The problem at this site is that one binding surface asks for several kinds of chemistry at once. The target is a bacterial flavin reductase family protein, and the patch in question mixes exposed aromatic rings, prolines, small residues and strand or loop backbone that can still form hydrogen bonds. A binder has to cover the greasy parts without leaving the polar parts unsatisfied. The binder here is a nanobody. Both the complexes and the verdicts on binding are computed from predicted structures; nothing has been measured.

Target sequence: MITVKDLQPHPLDQVHRLIEPGPVILVTTRHRGIPNVMTNGFNMMVRHDPPLIACTIGPWDHSYQTLVETGECVISVPTADMAATVVDIGNCSGADVDKFEEFDLTAVSAAEVQAPLVAECFANIECRVADSSLVAPYSLFLLEAVRAWTDPSEPQPQLFHHRGDGTFTLDGPTVELKDRMTKWQYLV

Starting nanobody, the first parent sequence: QVQLVESGGGLVQAGGSLRLSCAASGSILSNSDMGWYRQAPGKQRELVAAISSDGDTNYADSVKGRFTISRDNAKNTVYLQMNSLKPGDTAVYYCNLDLGSAFLFRMYWGQGTQVTVSS

The two are predicted to dock like this:
Amino acid sequence: MITVKDLQPHPLDQVHRLIEPGPVILVTTRHRGIPNVMTNGFNMMVRHDPPLIACTIGPWDHSYQTLVETGECVISVPTADMAATVVDIGNCSGADVDKFEEFDLTAVSAAEVQAPLVAECFANIECRVADSSLVAPYSLFLLEAVRAWTDPSEPQPQLFHHRGDGTFTLDGPTVELKDRMTKWQYLV
Amino acid sequence: QVQLVESGGGLVQAGGSLRLSCAASGSILSNSDMGWYRQAPGKQRELVAAISSDGDTNYADSVKGRFTISRDNAKNTVYLQMNSLKPGDTAVYYCNLDLGSAFLFRMYWGQGTQVTVSS
Repeated sequence: MITVKDLQPHPLDQVHRLIEPGPVILVTTRHRGIPNVMTNGFNMMVRHDPPLIACTIGPWDHSYQTLVETGECVISVPTADMAATVVDIGNCSGADVDKFEEFDLTAVSAAEVQAPLVAECFANIECRVADSSLVAPYSLFLLEAVRAWTDPSEPQPQLFHHRGDGTFTLDGPTVELKDRMTKWQYLV
Repeated sequence: QVQLVESGGGLVQAGGSLRLSCAASGSILSNSDMGWYRQAPGKQRELVAAISSDGDTNYADSVKGRFTISRDNAKNTVYLQMNSLKPGDTAVYYCNLDLGSAFLFRMYWGQGTQVTVSS
């Protein structure tokens, strides 16, 4: 059962921890008051400060127009229990359909942007487009995180990752390798 | 097995009009998104206009109000009506067919058609 999370402020200098594992994400937008949500498997963390995230969003996605026009979105990180729903969201055009109602998702007003948070997702990252120069040639948006939210009751959420062939890997055990990372002690 | 054939390019004076056509054939055309990109010498290929299978359109800022993309799904054909052409519109125009989704980012390209806008 997919349930609403207890979203609390998350430090911007730790946003990279939400994206570096390489999860499947959702991207929300709002056009003229109407929210939309899309599934995104082509994303990466780019920089710690400012926290920059890259997403490939093609012109075939309804959210592309909205993101170009508004410059704002929310990146939402679902947990593995949502995987089937997240795949179904990715199959659906949002042009005339309220995907939040269709998929029983709860839109929550964001603090900094007009795009909604997804209350069922472990993490929500409010973003503004920092650089759109690669949109026309590569469909690549660079997004700056301006506010972030996580559920602190889930310190190690189980995420899921597309393998490129329709199969998905879930998170496995964590190993501690900090002592081998000789430069790590200088990162703050 | 996807084939894209562009037509309608040529030489035109500034302020003139051209209509590009792109016919798509092959086994994977239903519900595909289509579009036009262009590449001027020494520049990256860039989006000009896109149209979804449902008819939603996207335009580059540089062409809004001057270019119109449309499609005829019965013929699997996309069109680009280019009005008020400027010398800066000179480029090779490529039709594309997109099989993009949340987890698939695959584009097919035509051979391109030259558009030259003289001053």

Numbering simply counts along each chain as shown. In the starting model, the target's Trp60 is a hub, touched by the binder's Asp33 (CDR1) and by Asp98, Phe105 and Met107 (CDR3). Binder Phe103 sits among target Val24, Thr39, Gly41, Val87, His162 and Phe168. Binder Ala102 lies against Thr39 and shares a backbone-to-backbone hydrogen bond with Gly41. From CDR2, Ala50 meets Pro59, while the Asn58 side chain bonds to the Pro59 backbone and rests on Tyr64 and Gln65. Framework residues Gln44, Glu46 and Leu47 cover the edge formed by Pro137, Tyr138 and Ala136.

### Mutant 1: positions 33, 57, 101 and 105

Swap in p.Asp33Phe/p.Thr57Met/p.Ser101Asn/p.Phe105Leu and the binder ends up much weaker, by prediction. The parent sequence stays as it is. Phe33 keeps the contact with the target's Trp60 and adds Pro59, and the backbone of Met57 gains a hydrogen bond to Gln65. Asn101 only grazes Trp60, as Ser101 did. Leu105 still reaches Phe42, Thr56 and Trp60 but gives up Gly58 and Ser139, probably because it is smaller than Phe. Framework contacts from Glu46 and Leu47 to Ala136, Pro59 and Tyr64 also disappear. The four substitutions can't be separated.

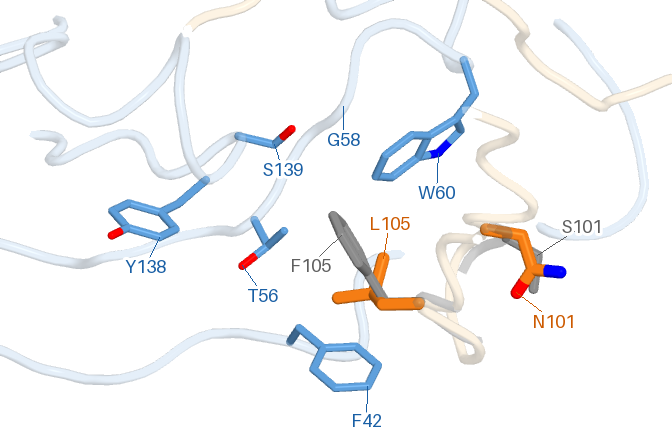
Close-up of p.Phe105Leu and p.Ser101Asn, with the old side chains in gray, the new ones in orange and target residues including Phe42, Thr56 and Trp60 in blue. The close-ups each come from a single predicted structure, whose polar contacts are dashed; a bond that most other predictions lack is treated as absent in the text.

### Mutant 2: positions 28 and 56

The p.Ile28Val/p.Asp56Tyr variant's predicted binding to the target outperforms the parent sequence, so this mutant becomes the new parent. In CDR2, Asp56 makes only marginal contact with the target's Ala95. Tyr56 instead lies against Trp60 and His62. A plausible reading is that an aromatic side chain suits this ring-rich patch better than a small charged one. Residue 28, in CDR1, has no lasting target contact before or after, though the pairing means its share can't be ruled out.

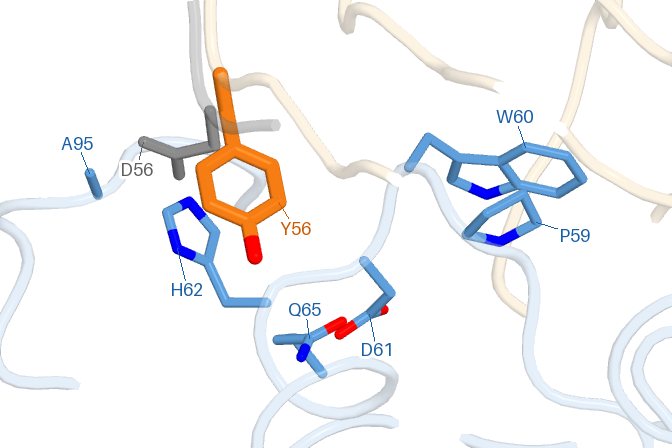
Close-up of p.Asp56Tyr, with target residues including Trp60, His62 and Ala95.

### Mutant 3: positions 56, 58, 100 and 102

Grafting p.Tyr56Ser/p.Asn58Val/p.Gly100Met/p.Ala102Tyr onto the parent sequence greatly loosens its predicted grip on the target, and the parent is kept. At stake are Tyr56 on Trp60 and His62, the Asn58 hydrogen bond to the Pro59 backbone, a slight touch of Gly100 on Trp60, and Ala102 tucked against Thr39. The mutant's modelled pose is too uncertain to say what replaces them. Val58 certainly can't make a side-chain hydrogen bond, which may contribute, but four changes at once leave the cause open.

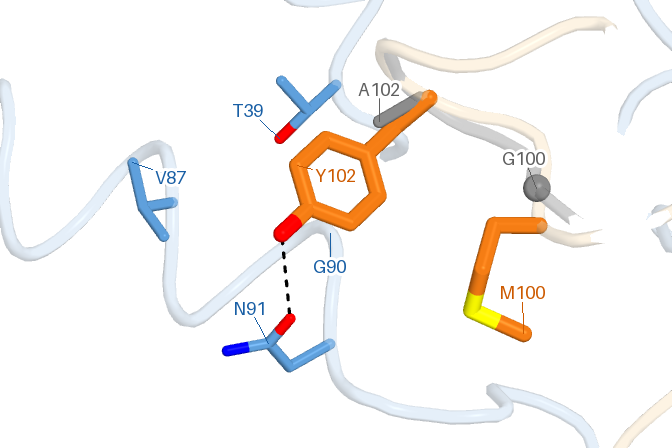
Close-up of p.Ala102Tyr and p.Gly100Met, with target residues Thr39, Val87, Gly90 and Asn91.

### Mutant 4: positions 58 and 100

p.Asn58Glu/p.Gly100Glu seems to diminish predicted affinity, and by a large margin. The parent sequence carries on unchanged. Asn58 (CDR2) bonds to the Pro59 backbone and rests on Tyr64 and Gln65, while Gly100 (CDR3) merely brushes Trp60. The model gives no dependable placement for either Glu, so the contacts can't explain the drop. One inference is that two added negative charges are poorly accommodated here, but which of them matters more is unknown.

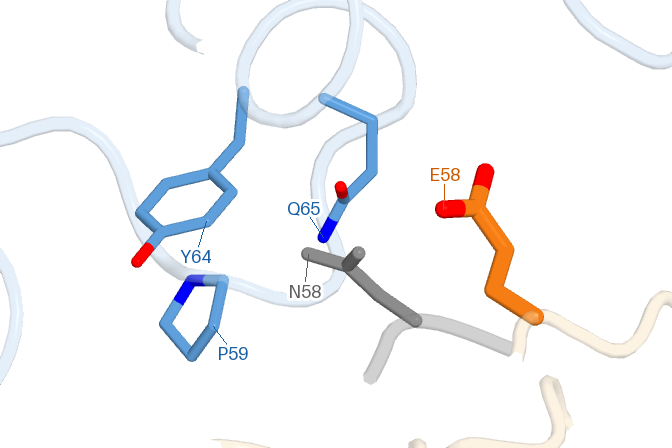
Close-up of p.Asn58Glu, with target residues Pro59, Tyr64 and Gln65.

### Mutant 5: position 56

Note on p.Tyr56Ser: predicted binding goes down, a plain loss rather than a large one, and the parent sequence is retained. This is a clean test, because nothing else changes. Tyr56 lies on the target's Trp60 and His62; Ser56 has no lasting contact with the target at all. The likely reason is size and aromaticity, since Ser is too small to cover those two rings. It supports giving Tyr56 real credit within the current parent.

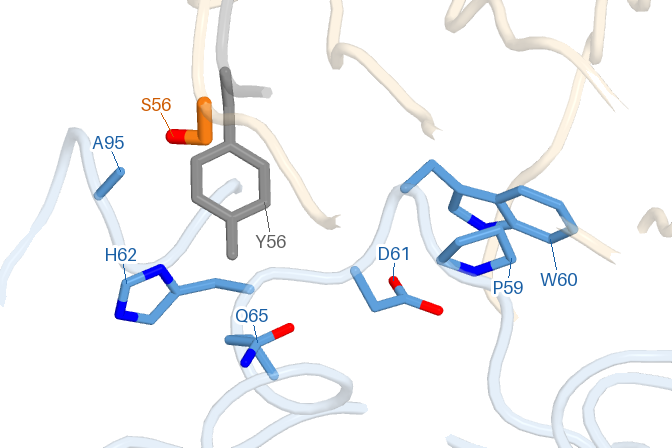
Close-up of p.Tyr56Ser, with target residues including Trp60, His62 and Gln65.

### Mutant 6: position 59

Swap in p.Tyr59Gln and the binder ends up binding about as well as the parent sequence, according to the prediction. The parent is not replaced. Tyr59 sits at the end of CDR2 and only grazes the target's Gln65, and Gln59 does the same. With so little contact to lose, a change from an aromatic to a polar side chain probably has little to act on. It is a useful contrast with Tyr56, three residues earlier.

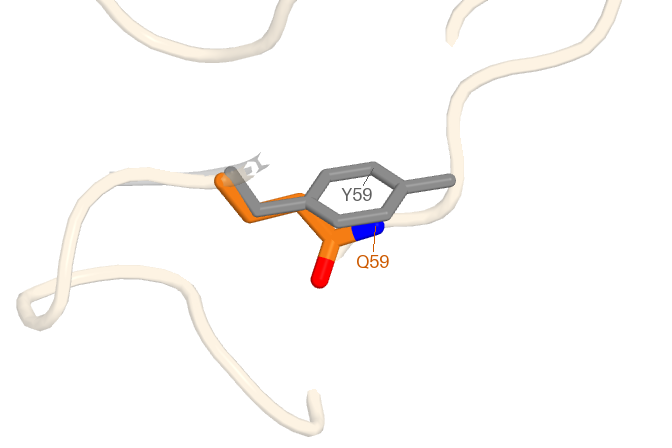
Close-up of p.Tyr59Gln, where no target residue is close enough to be drawn.

### Mutant 7: positions 34, 100, 105 and 106

The p.Met34Arg/p.Gly100Ser/p.Phe105Arg/p.Arg106Ile variant's predicted binding to the target outperforms the parent sequence, and all four substitutions are carried forward. In CDR3, Ser100 now makes firm contact with Trp60, where Gly100 only brushed it. Phe105 had covered Phe42, Thr56, Gly58 and Trp60; Arg105 keeps Phe42 and forms hydrogen bonds to Thr56, including its backbone. Those polar bonds may repay the lost hydrophobic cover. Met107 loses its contact with Trp60 in this model. Positions 34 and 106 have no lasting target contact either way, and the gain can't be assigned to any one change.

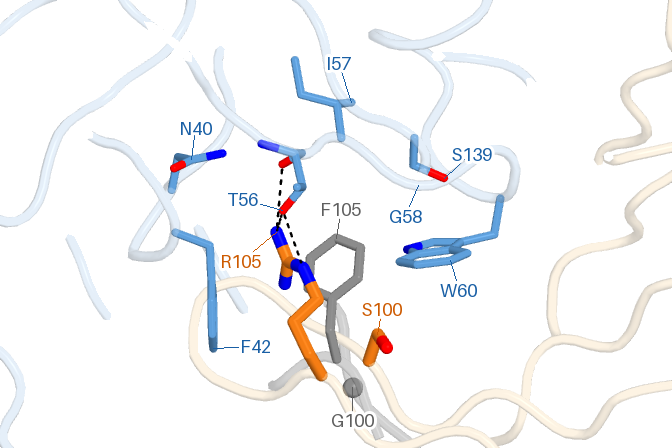
Close-up of p.Phe105Arg and p.Gly100Ser, with target residues including Phe42, Thr56 and Trp60.

### Mutant 8: position 104

Grafting p.Leu104Ser onto the parent sequence leaves its predicted grip on the target about the same, and the parent stands. Leu104 is in CDR3, between two heavily used neighbors, yet it makes only a light touch on the target's Phe42. Ser104 makes a similarly light one. Losing a greasy side chain probably costs little where it was covering so little.

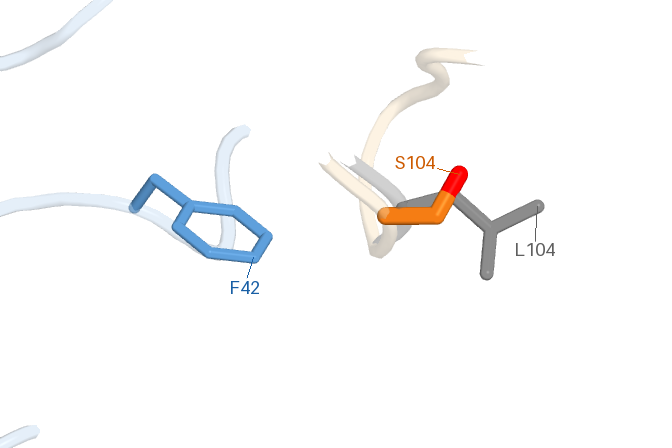
Close-up of p.Leu104Ser, with target residue Phe42.

### Mutant 9: positions 56 and 100

p.Tyr56Asp/p.Ser100Gly seems to diminish predicted affinity, to a plain degree, so the parent sequence is kept. Asp56 gives up Trp60 and His62 and only skims Ser93 and Ala95. Gly100 falls back to a faint touch on Trp60, where Ser100 had a solid one. Both changes strip cover from Trp60, which probably explains the direction of the result. Their separate costs aren't resolved.

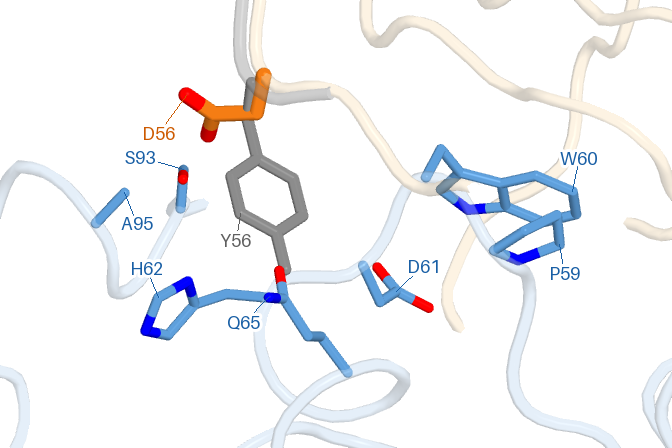
Close-up of p.Tyr56Asp, with target residues including Trp60, His62, Ser93 and Ala95.

### Mutant 10: positions 52, 56, 104 and 105

Note on p.Ser52Ala/p.Tyr56Arg/p.Leu104Gly/p.Arg105Phe: predicted binding goes down sharply, and the parent sequence remains in place. The parent has Tyr56 on Trp60 and His62, Arg105 bonded to Thr56 and resting on Phe42, and lighter touches from Ser52 and Leu104. The mutant's pose isn't reliable enough to show what the new side chains do. Phe105 can't form side-chain hydrogen bonds, so the Thr56 bonds are presumably lost, but that is only one of four changes.

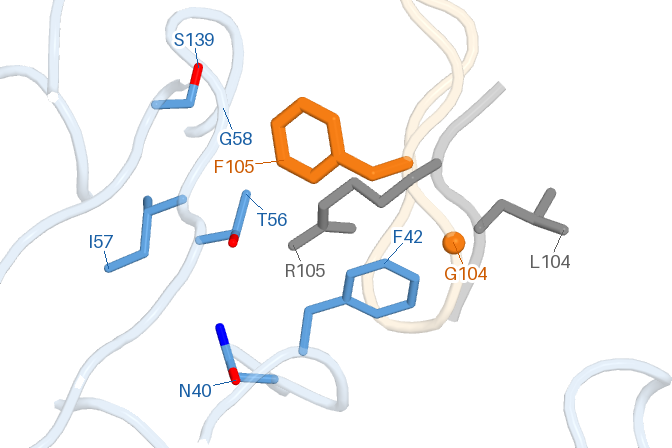
Close-up of p.Arg105Phe and p.Leu104Gly, with target residues including Phe42, Thr56 and Gly58.

### Mutant 11: positions 33, 52, 56 and 58

Swap in p.Asp33Ser/p.Ser52Leu/p.Tyr56Asp/p.Asn58Leu and the binder ends up weaker, by prediction, so the parent sequence is unchanged. The contacts are not all losses. Leu52 covers Trp60 and His62, Leu58 covers Pro59 and Tyr64, and Asp56 hydrogen-bonds to His62, as does the binder's unchanged Asp54. Against that, Ser33 hardly meets Trp60, and Glu46 and Leu47 lose contacts at the framework edge, including the backbone bond to Ala136. Perhaps the new CDR2 contacts come at the expense of that edge; the combination doesn't say which substitution is responsible.

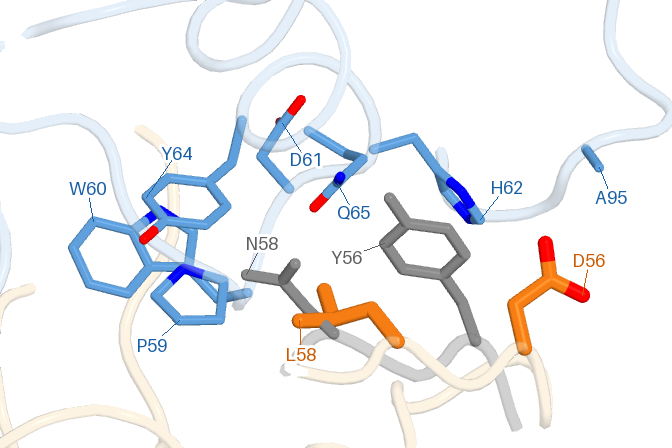
Close-up of p.Tyr56Asp and p.Asn58Leu, with target residues including Pro59, Trp60, His62 and Tyr64.

### Mutant 12: positions 52, 54, 100 and 105

The p.Ser52Val/p.Asp54Asn/p.Ser100Asn/p.Arg105Asn variant's predicted binding to the target falls far below that of the parent sequence, which is retained. Ser100 on Trp60 and Arg105 on Phe42 and Thr56 are the substantial contacts put at risk; Ser52 and Asp54 make only slight ones. No trustworthy arrangement emerges for the mutant. Asn105 is shorter than Arg and uncharged, so it may not span the same distance, but the contacts can't confirm this.

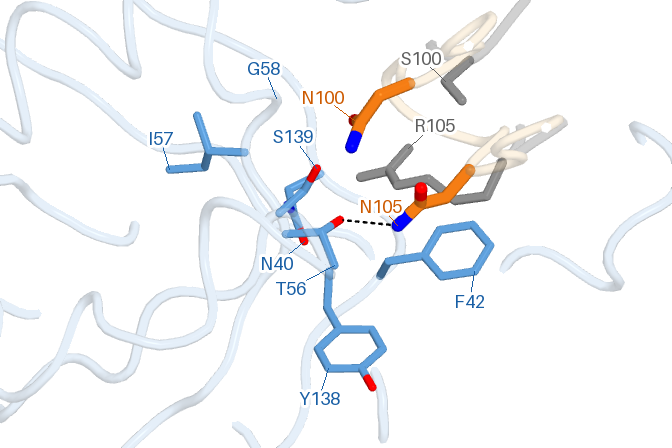
Close-up of p.Arg105Asn and p.Ser100Asn, with target residues including Phe42, Thr56 and Gly58.

### Mutant 13: position 98

Grafting p.Asp98Ser onto the parent sequence improves its predicted grip on the target, and the substitution is carried forward. It is a single change, so the credit is clear. Residue 98, in CDR3, rests on the target's Trp60 both before and after. The likely benefit is removing a negative charge from beside a largely nonpolar ring, though Asp33 touches the same Trp, so charge isn't excluded everywhere around it. The model also shows Asn58 hydrogen-bonded to the Pro59 backbone again.

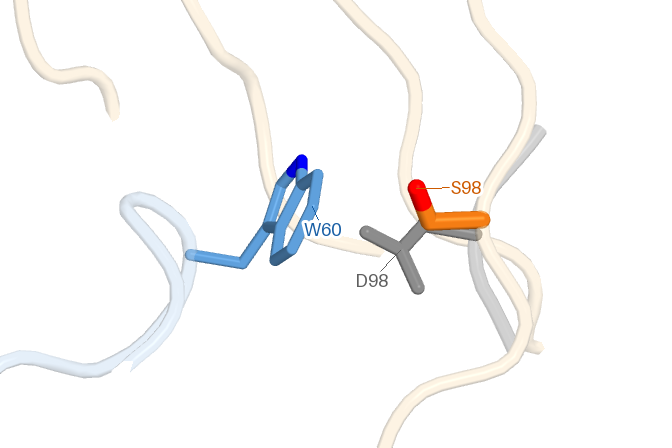
Close-up of p.Asp98Ser, with target residue Trp60.

### Mutant 14: positions 50, 54, 103 and 107

p.Ala50Ile/p.Asp54Gln/p.Phe103Asn/p.Met107Leu seems to diminish predicted affinity, by a large margin, and the parent sequence is kept. In the parent, Ala50 meets Pro59, the Asp54 side chain bonds to the Gly94 backbone, Met107 covers Trp60, and Phe103 sits among Val24, Thr39, Gly41, His162 and Phe168. The mutant's pose can't be trusted in detail. Putting polar Asn where Phe103 fills a mostly hydrophobic setting is a likely problem, but not an isolated one.

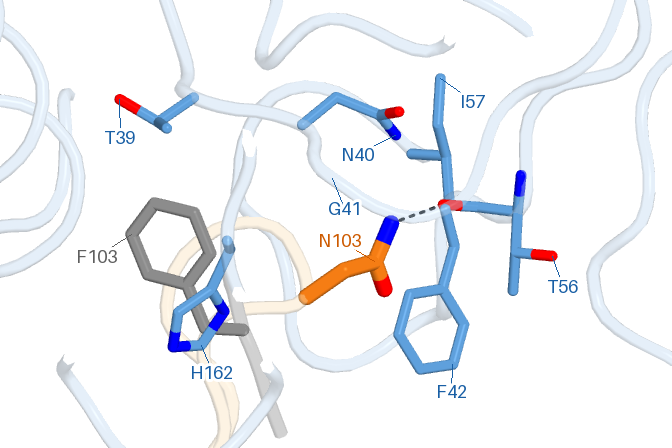
Close-up of p.Phe103Asn, with target residues including Thr39, Gly41 and His162.

### Mutant 15: positions 33, 34, 50 and 102

Note on p.Asp33Trp/p.Arg34Ile/p.Ala50Phe/p.Ala102Leu: predicted binding goes down by a wide margin, and the parent sequence holds. Trp33 keeps Trp60 and adds Pro59, Phe50 stays on Pro59, and residue 34 has no lasting target contact in either version. The clearest change is at 102. Ala102 touches Thr39 and shares a backbone bond with Gly41, while Leu102 bonds to and rests on Gly90 instead. Leu's extra bulk may push the loop out of register, though the other substitutions could contribute.

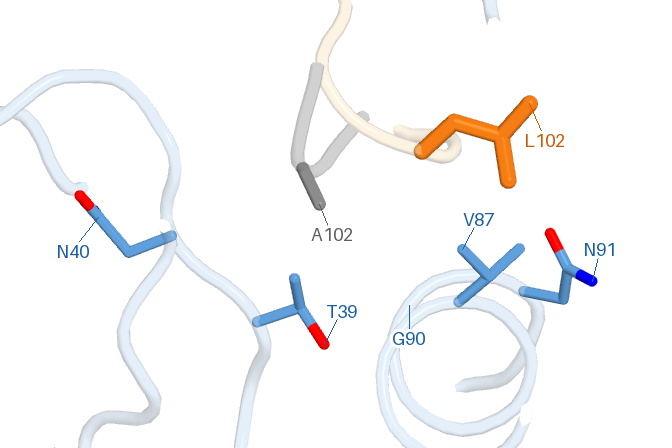
Close-up of p.Ala102Leu, with target residues including Thr39, Val87 and Gly90.

### Mutant 16: position 104

Swap in p.Leu104Tyr and the binder ends up with about the same predicted binding as the parent sequence, which stays in place. Tyr104 touches Phe42 as lightly as Leu104 does. Nearby, Arg105 gains contact with Thr56 while Phe103 loses Gly41. The near-neutral result fits a side chain that contributes little contact of its own, in line with what Ser does at the same position.

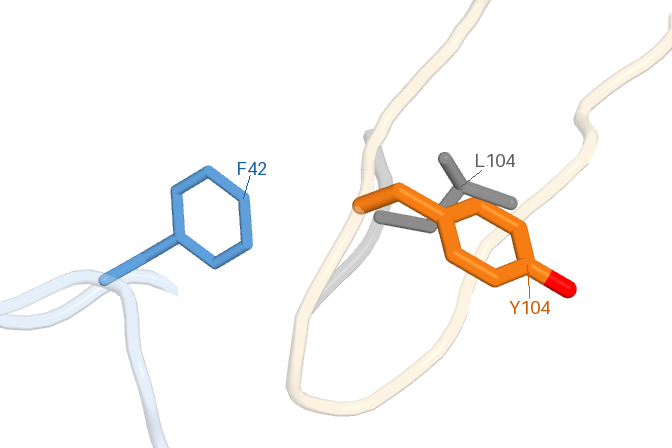
Close-up of p.Leu104Tyr, with target residue Phe42.

### Mutant 17: positions 33, 58, 98 and 102

The p.Asp33Glu/p.Asn58Pro/p.Ser98Lys/p.Ala102Ser variant's predicted binding to the target falls far short of the parent sequence, which is therefore kept. The whole binder shifts in the model. Glu33 and Lys98 both lose Trp60, and Pro58 loses Pro59 and Tyr64. Ser102 keeps Thr39 and the backbone bond to Gly41, and adds a side-chain bond to the Thr39 backbone. Pro has no side-chain hydrogen-bonding group, so the Asn58 bond can't be replaced in kind. The shift prevents blaming any single position.

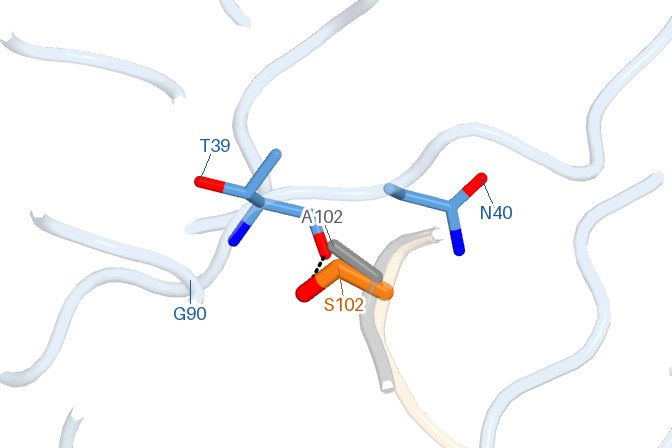
Close-up of p.Ala102Ser, with target residues Thr39, Asn40 and Gly90.

### The best design and what this target wants

The best design overall is the p.Asp98Ser mutant, which also carries p.Ile28Val, p.Met34Arg, p.Asp56Tyr, p.Gly100Ser, p.Phe105Arg and p.Arg106Ile. It is predicted to bind far better than the starting nanobody.

Final nanobody: QVQLVESGGGLVQAGGSLRLSCAASGSVLSNSDRGWYRQAPGKQRELVAAISSDGYTNYADSVKGRFTISRDNAKNTVYLQMNSLKPGDTAVYYCNLSLSSAFLRIMYWGQGTQVTVSS

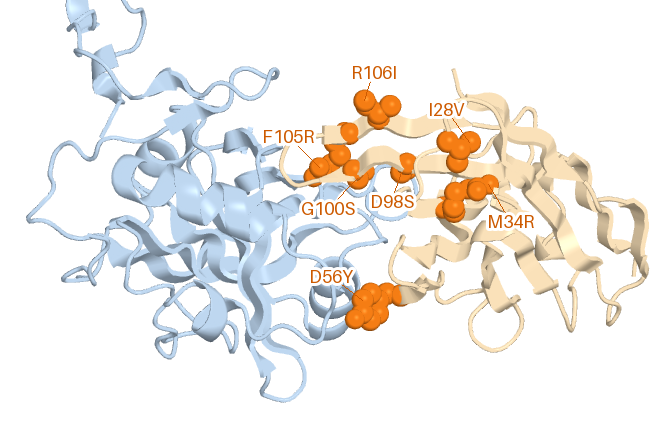
The whole final complex, with the target in pale blue, the binder in pale orange and the side chains that differ from the start as orange spheres.

The predictions favor a binder that keeps the target's Trp60 well covered. Tyr56 is the best-supported contact, because Ser alone at that position costs binding; an aromatic side chain reaching Trp60 and His62 looks right. At 98, a small neutral Ser is favored over Asp, also by a single change. Ser100 fits the same pattern, but its gain arrived with three other substitutions.

Next to that hub, the predictions favor Arg105 for its contact with Phe42 and its hydrogen bonds to Thr56, with the same caveat about shared credit. Phe103 should probably stay large and hydrophobic, and Ala102 small: Tyr, Leu and Ser at 102 all appear in much weaker mutants, though never alone. Asn58 is worth keeping for its bond to the Pro59 backbone, since Val, Glu, Leu and Pro all appear only in weaker combinations. The same caution covers Asp33 and Ala50, and the framework contacts of Gln44, Glu46 and Leu47 are worth preserving.

Positions 59 and 104 look tolerant, at least to the single changes tried, and offer room for other goals. What to avoid, on these predictions, is stripping aromatic cover from Trp60 or adding charge near it without a clear partner. It is also risky to change several contact residues at once: most such mutants are predicted to be weaker, and they reveal little about why.